# Shaping a minibinder for the molybdopterin synthase sulfur carrier subunit

A phenylalanine on a strand of the molybdopterin synthase sulfur carrier subunit marks the site considered here, its aromatic ring set among nonpolar, polar and charged neighbours.

Target: MQVTVLYFGVLKDMVGHRSSEMDLPEGLSVAGLVERHAAQLGSSGEFWDSIAVAVNQQYAKAEDVLHDGDEIALLPPVSGGLR

Starting minibinder, 94 residues: SGLLEAHMREDLGILEEVARRYRRAGRLSEDDIDAIKDGLTLYKIWRKAFEEIRRKGAGVSEEALRRMERLLRMIGYLVFRLERIMKRQERENQ

Predicted complex (target, then binder):
Amino acid sequence: MQVTVLYFGVLKDMVGHRSSEMDLPEGLSVAGLVERHAAQLGSSGEFWDSIAVAVNQQYAKAEDVLHDGDEIALLPPVSGGLR
Amino acid sequence: SGLLEAHMREDLGILEEVARRYRRAGRLSEDDIDAIKDGLTLYKIWRKAFEEIRRKGAGVSEEALRRMERLLRMIGYLVFRLERIMKRQERENQ
């Protein structure tokens, strides 16, 4: 499935882009998406645990399943996140 | 809902700083433009999240709903005003 990922704050610096299009396994969860980013970009588990996720402009839970065409925003913690 | 309100407050603060820098300099920097573009996307997220919370009604006080509605209105007014400034500046550079 193909999704669009939007990056904000420190995540833009870590990734080097404000957005990416990604091909993902069918049935991947929000938690699975975050885990993939953690594996590629490093940093602490605590940092990644603090990331909020919105799917199609609504906050999502870790167990929510992603679908083809989804837009996923990765929102870092407020104190260090949005800029 | 506490998470949403916190994100709205931080976003409003960032946009207010952009506006203050613009008033002093008469021009938006690249960082200012980046913050405005982020703000336009985030406004859509905040609006939709707020509408869902209001529709469901569960676990959020009337006072909290009023605070978030006020924040959303302030963000919307400011970010769209800054968008117009950004687009005008872009045209002047062509």

All structures and changes in binding are computed, and none is measured experimentally. Each design is compared with the template, the best sequence so far. Swaps always refer to the binder.

## D34Q

What happens when D34, on helix 2, becomes glutamine?

Prediction: D34Q is damaging. It removes a negative charge, but neither this design nor the start has a reliable placement on the target, so contacts cannot explain why.

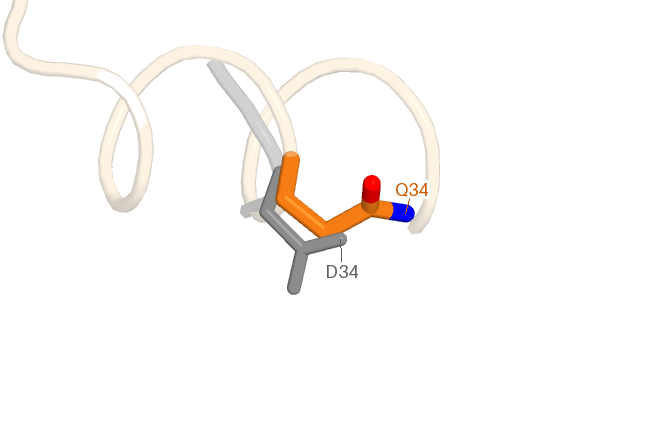
D34Q with the old binder overlaid on the new pose, old side chain gray and new orange; target residues, blue in close-ups, are too distant to draw. These views use one predicted model apiece and draw its polar contacts as dashes; some don't hold up in repeat predictions, and the text doesn't count them.

## D34G

What about glycine at the same position?

Prediction: D34G is also damaging. Glycine tends to loosen helices, a possible cost here, though the binder's placement remains uncertain.

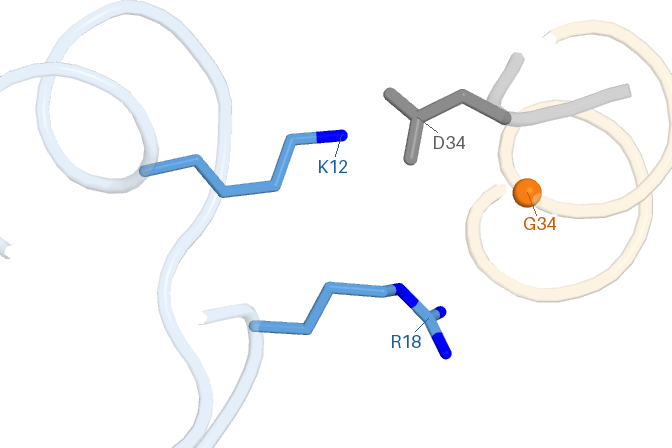
D34G with target K12 and R18.

## L4V/D34Q

How does D34Q fare alongside valine at position 4?

Prediction: L4V/D34Q is damaging. Valine suits helices less well than leucine, but no dependable interface shows what either swap does.

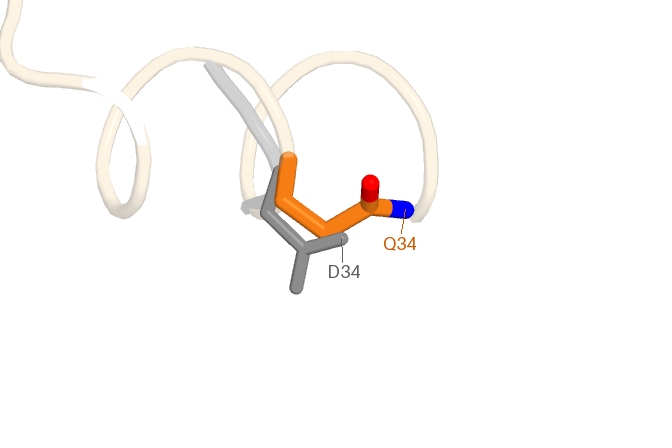
D34Q with the old binder overlaid on the new pose and no target residue in range.

## A6R/I45V

What if helix 1 gains an arginine while I45 shrinks to valine?

Prediction: A6R/I45V is a damaging pair. With the docking unresolved, the added charge and the lost methyl group cannot be judged separately.

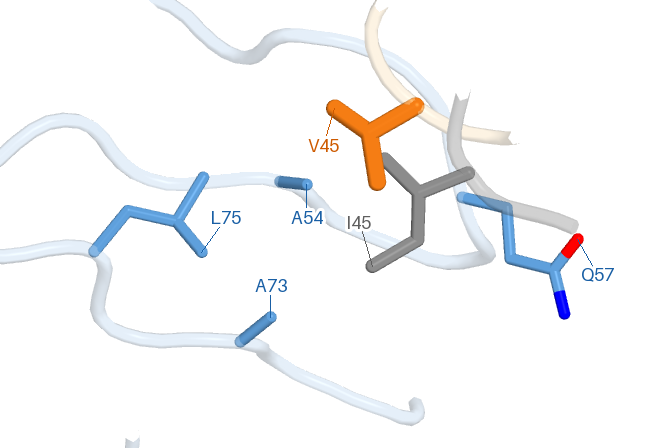
I45V with target A54, Q57, A73 and L75.

## D34S/L42Y

Does helix 2 accommodate serine at 34 with tyrosine at 42?

Prediction: D34S/L42Y is expected to be damaging. It drops a charge and adds a bulky ring, with no trustworthy contacts to interpret.

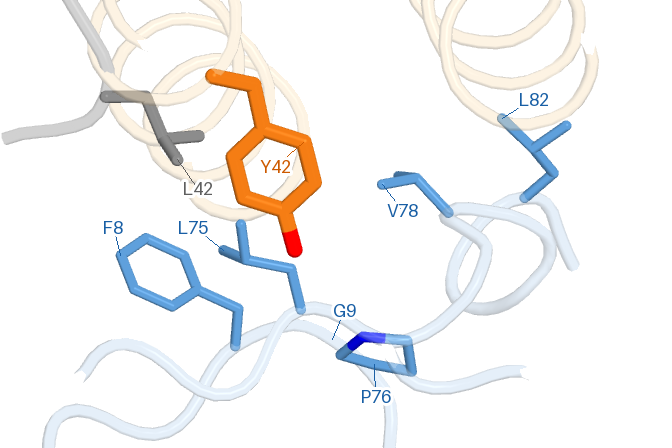
L42Y with target residues including F8, L75 and V78.

## A49L/E52Y

What do larger side chains at 49 and 52 do?

Prediction: The effect of A49L/E52Y is damaging. This end of helix 2 becomes more hydrophobic, yet the binder still finds no clear seat.

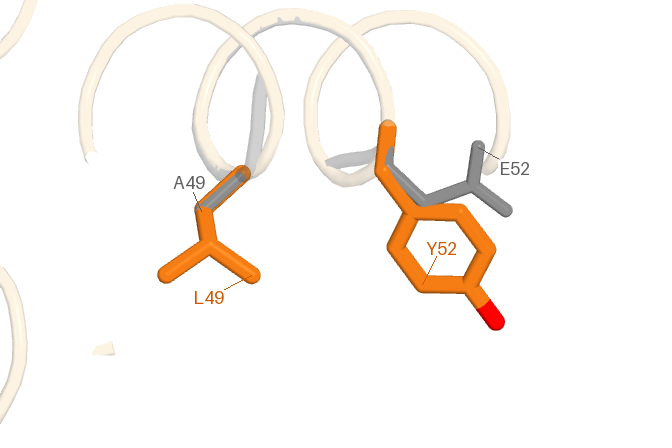
A49L/E52Y with the old binder overlaid on the new pose and no target residue nearby.

## D34Q/K48E

Suppose D34Q accompanies a charge reversal at 48?

Prediction: D34Q/K48E is damaging, like the other designs containing Q34. The modelled complex is too uncertain to supply a reason.

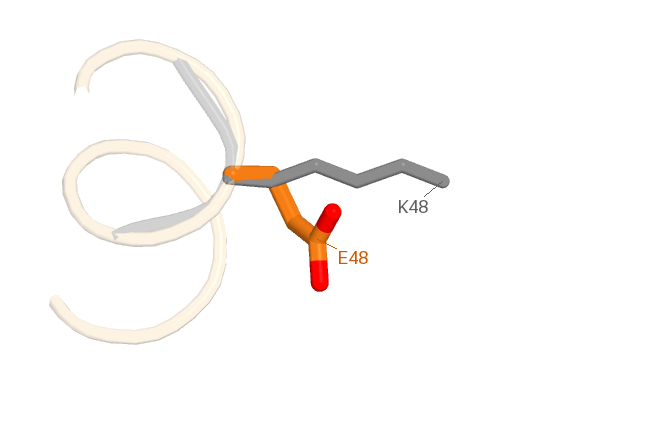
K48E with the old binder overlaid on the new pose and no target residue in range.

## D31E/L42F

How about a longer acid at 31 and phenylalanine at 42?

Prediction: D31E/L42F is damaging, although one position stays acidic and the other hydrophobic. Again there are no reliable contacts to consult.

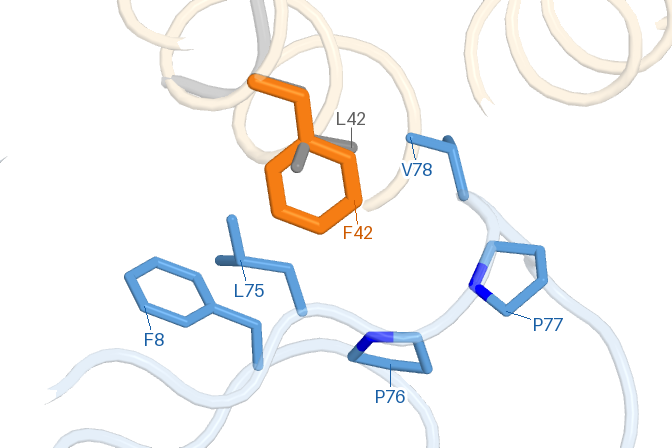
L42F, old binder overlaid on the new pose, with target residues including F8, L75 and V78.

## K44R

Does it matter which basic residue occupies position 44?

Prediction: K44R is tolerated, ranking about level with the start. The binder now has a credible placement, with R44 forming a salt bridge to target E71. That brings no clear gain, and the start remains the template.

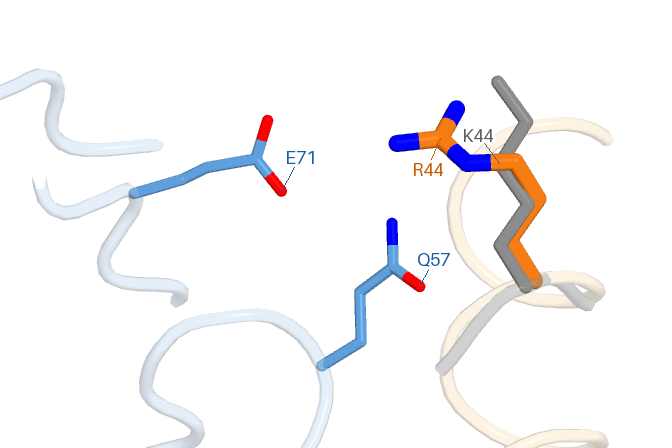
K44R with target Q57 and E71.

## L3E/H7Y

What follows from glutamate at 3 and tyrosine at 7, a turn apart on helix 1?

Prediction: L3E/H7Y is advantageous and becomes the template. Where the start has no settled interface, E3 now rests against target V78. Binder Y7 hydrogen-bonds to the target backbone at P76, P77 and V78, and lies against P77, V78 and L82. Tyrosine plausibly suits this loop by offering a ring to its nonpolar side chains and a hydroxyl to its backbone, but neither swap is tested alone.

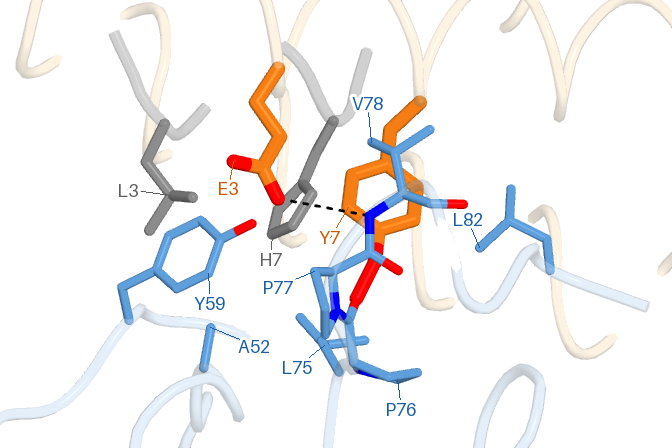
L3E/H7Y with target residues including P76, P77, V78 and L82.

## D34S

How does serine alone behave at 34?

Prediction: D34S is tolerated, with no real change. D34 leans on target R18, whereas S34 hydrogen-bonds to it, perhaps an even trade. The template keeps aspartate.

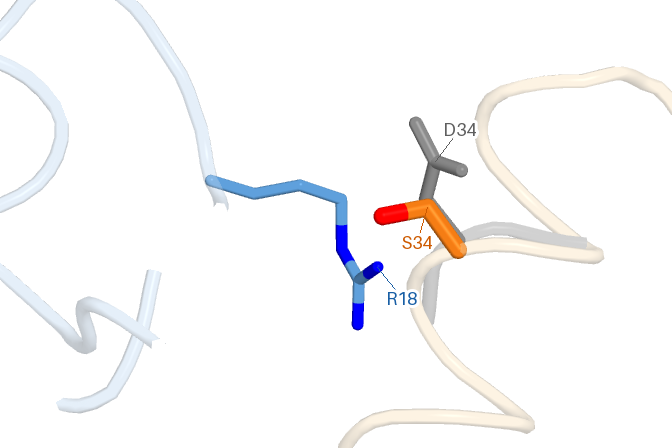
D34S with target R18.

## I14W/K44I

What if I14 becomes tryptophan and K44 isoleucine?

Prediction: I14W/K44I is damaging, and the binder sits differently. In the template, I14 on helix 1 grazes target L82 and R83, while K44 lies against target Q57. Neither replacement holds a lasting contact, and either could be responsible.

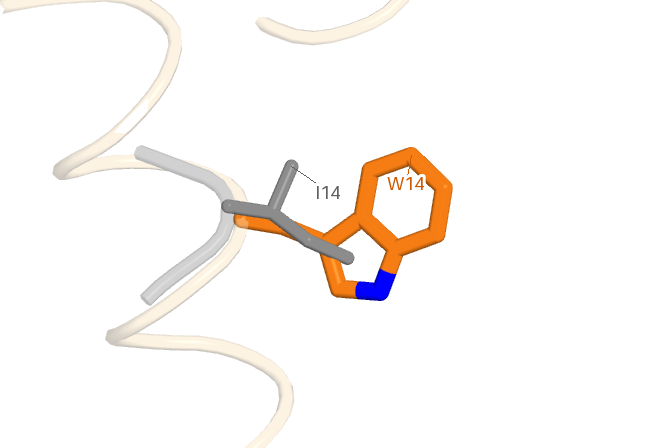
I14W with the old binder overlaid on the new pose and no target residue nearby.

## E10Q/D34E

What comes of neutralising E10 while lengthening D34?

Prediction: E10Q/D34E is tolerated but is not carried forward. On helix 1, Q10 retains the contacts of E10 with target G81 and L82 and adds a hydrogen bond to the V78 backbone. E34 still touches target R18 and gains salt bridges to K12 and R18. Such polar contacts may only repay the cost of displacing water.

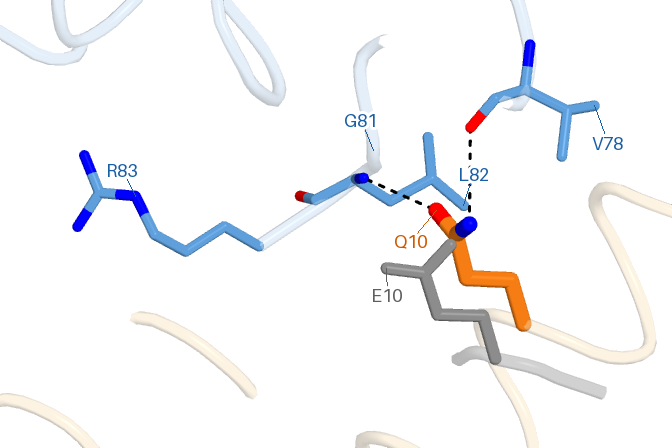
E10Q with target V78, G81, L82 and R83.

## K48N

How does asparagine compare with lysine at 48?

Prediction: K48N is advantageous and joins the template. K48 simply rests against target Q57, while N48 hydrogen-bonds to its backbone and touches Q58. A short amide seems well matched to this loop. The gain comes despite helix 1 losing some packing: A6 with target V78, Y7 with L82, and E10 with G81.

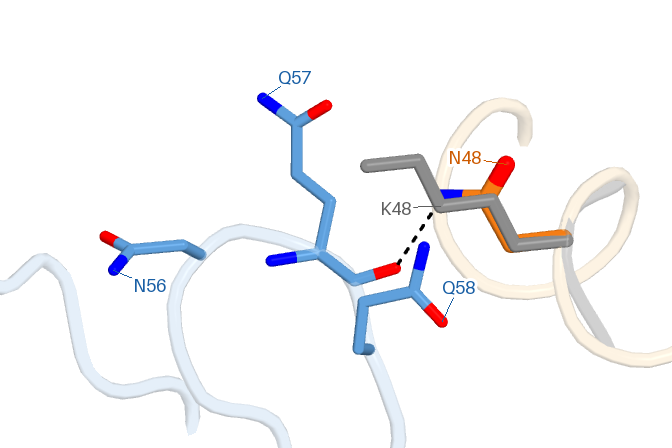
K48N with target N56, Q57 and Q58.

## E10Y

What does an aromatic ring do at 10?

Prediction: E10Y is tolerated, leaving the ranking essentially unchanged. In this template E10 touches target V78, and Y10 reaches L82 as well. The wider contact brings no evident benefit, so E10 stays.

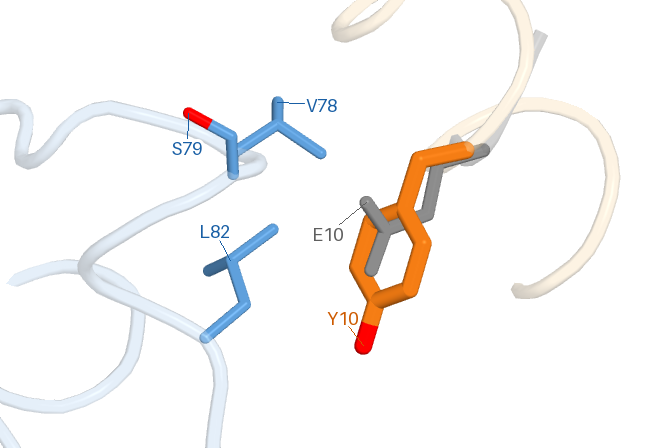
E10Y with target V78, S79 and L82.

## W46L

What happens when W46, on helix 2, gives way to leucine?

Prediction: W46L is advantageous and is carried forward. Both side chains only brush target Y59, so the local contact does not explain it. Elsewhere, binder E3 gains a hydrogen bond to the backbone of target V78, and binder Y7 settles against L75 and P76. Less bulk at 46 may let helix 1 seat more closely.

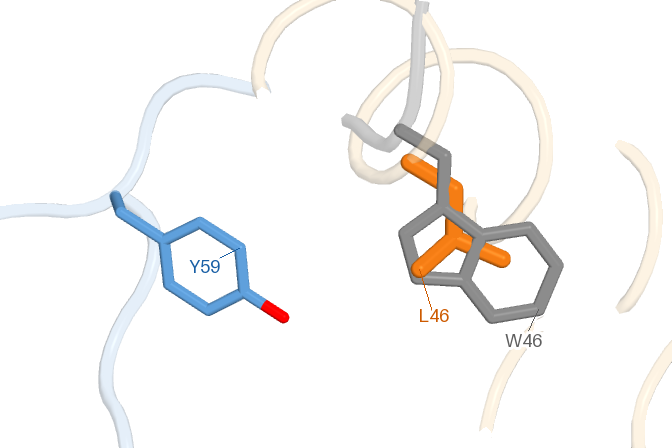
W46L with target Y59.

## N48E/A49L

How do glutamate at 48 and leucine at 49 fare together?

Prediction: N48E/A49L is severely damaging. In the template, N48 bonds to the backbone of target Q57 and A49 meets target Y59; afterwards the binder has no reliable placement. Glutamate cannot donate a hydrogen bond as asparagine can, and leucine may crowd Y59, but their shares of the loss are unknown.

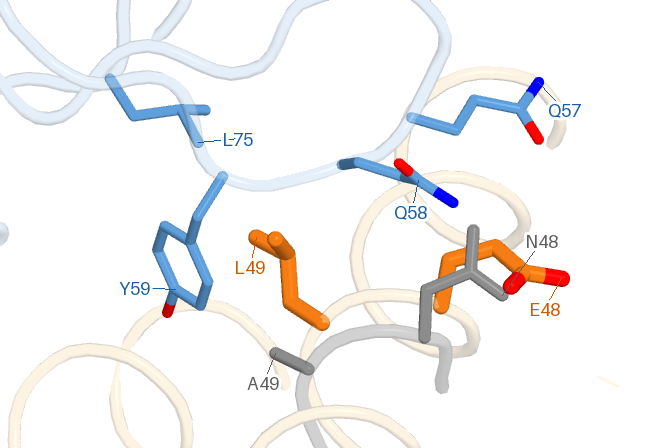
N48E/A49L with target Q57, Q58, Y59 and L75.

## A49W

What about tryptophan at 49, with N48 in place?

Prediction: A49W is damaging and is left out. W49 keeps alanine's contact with target Y59 and adds A52, while binder Y7 gains contacts with A52 and L75, and L42 with L75. However, binder I45 loses Y59, and E3 loses its hydrogen bond to target V78. The large ring apparently displaces interactions worth more than those it brings.

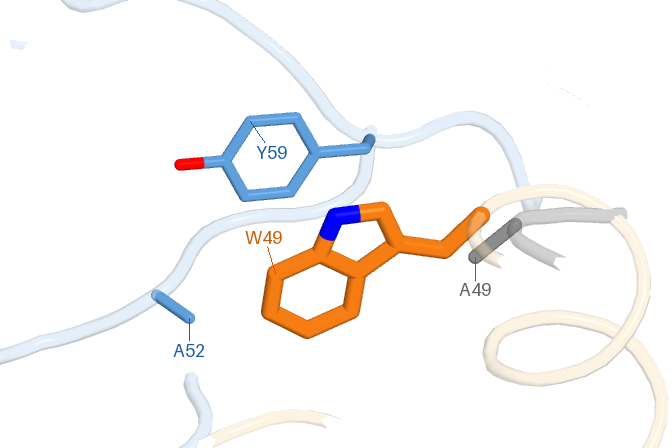
A49W with target A52 and Y59.

## What does this target want from a binder?

The best design combines L3E/H7Y/W46L/K48N. It ranks far above the start, and its interface is predicted with confidence.

Final sequence: SGELEAYMREDLGILEEVARRYRRAGRLSEDDIDAIKDGLTLYKILRNAFEEIRRKGAGVSEEALRRMERLLRMIGYLVFRLERIMKRQERENQ

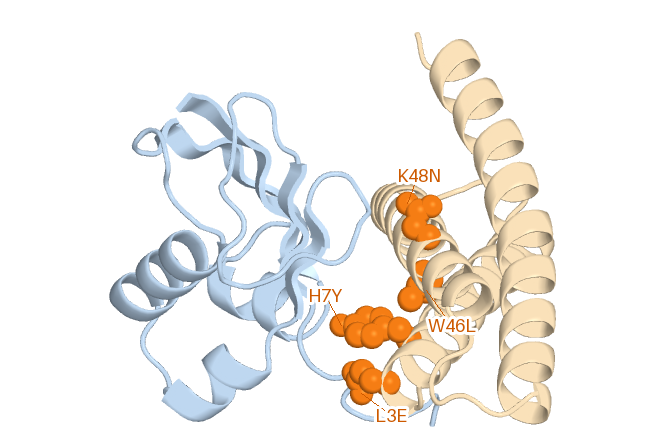
The final complex, target pale blue and binder pale orange, with side chains that differ from the start as orange spheres.

On helix 1, the predictions favor tyrosine at 7 together with glutamate at 3. Both hydrogen-bond to the backbone of the target's P76–V78 loop, with the ring covering L75, P76 and V78. Binder A6 and E10 also flank V78.

On helix 2, D38, T41 and L42 surround target F8, and the acidic D38 pairs with target K12 and R18. Positions 38 and 41 are never varied, so their roles rest on modelled contacts alone. Binder D34 meets R18, where serine also serves. K44 touches target Q57 and can be arginine, while the nonpolar I45 spans target A54, Q57 and Y59. Beyond these, the predictions favor leucine over tryptophan at 46, a short amide at 48 for the Q57 backbone, and a small alanine at 49 against Y59.

They argue against bulk at 49 and, less firmly because these swaps come only in pairs, against glutamate at 48 and aromatic rings at 42. Extra salt bridges or broader packing do not by themselves ensure stronger predicted binding.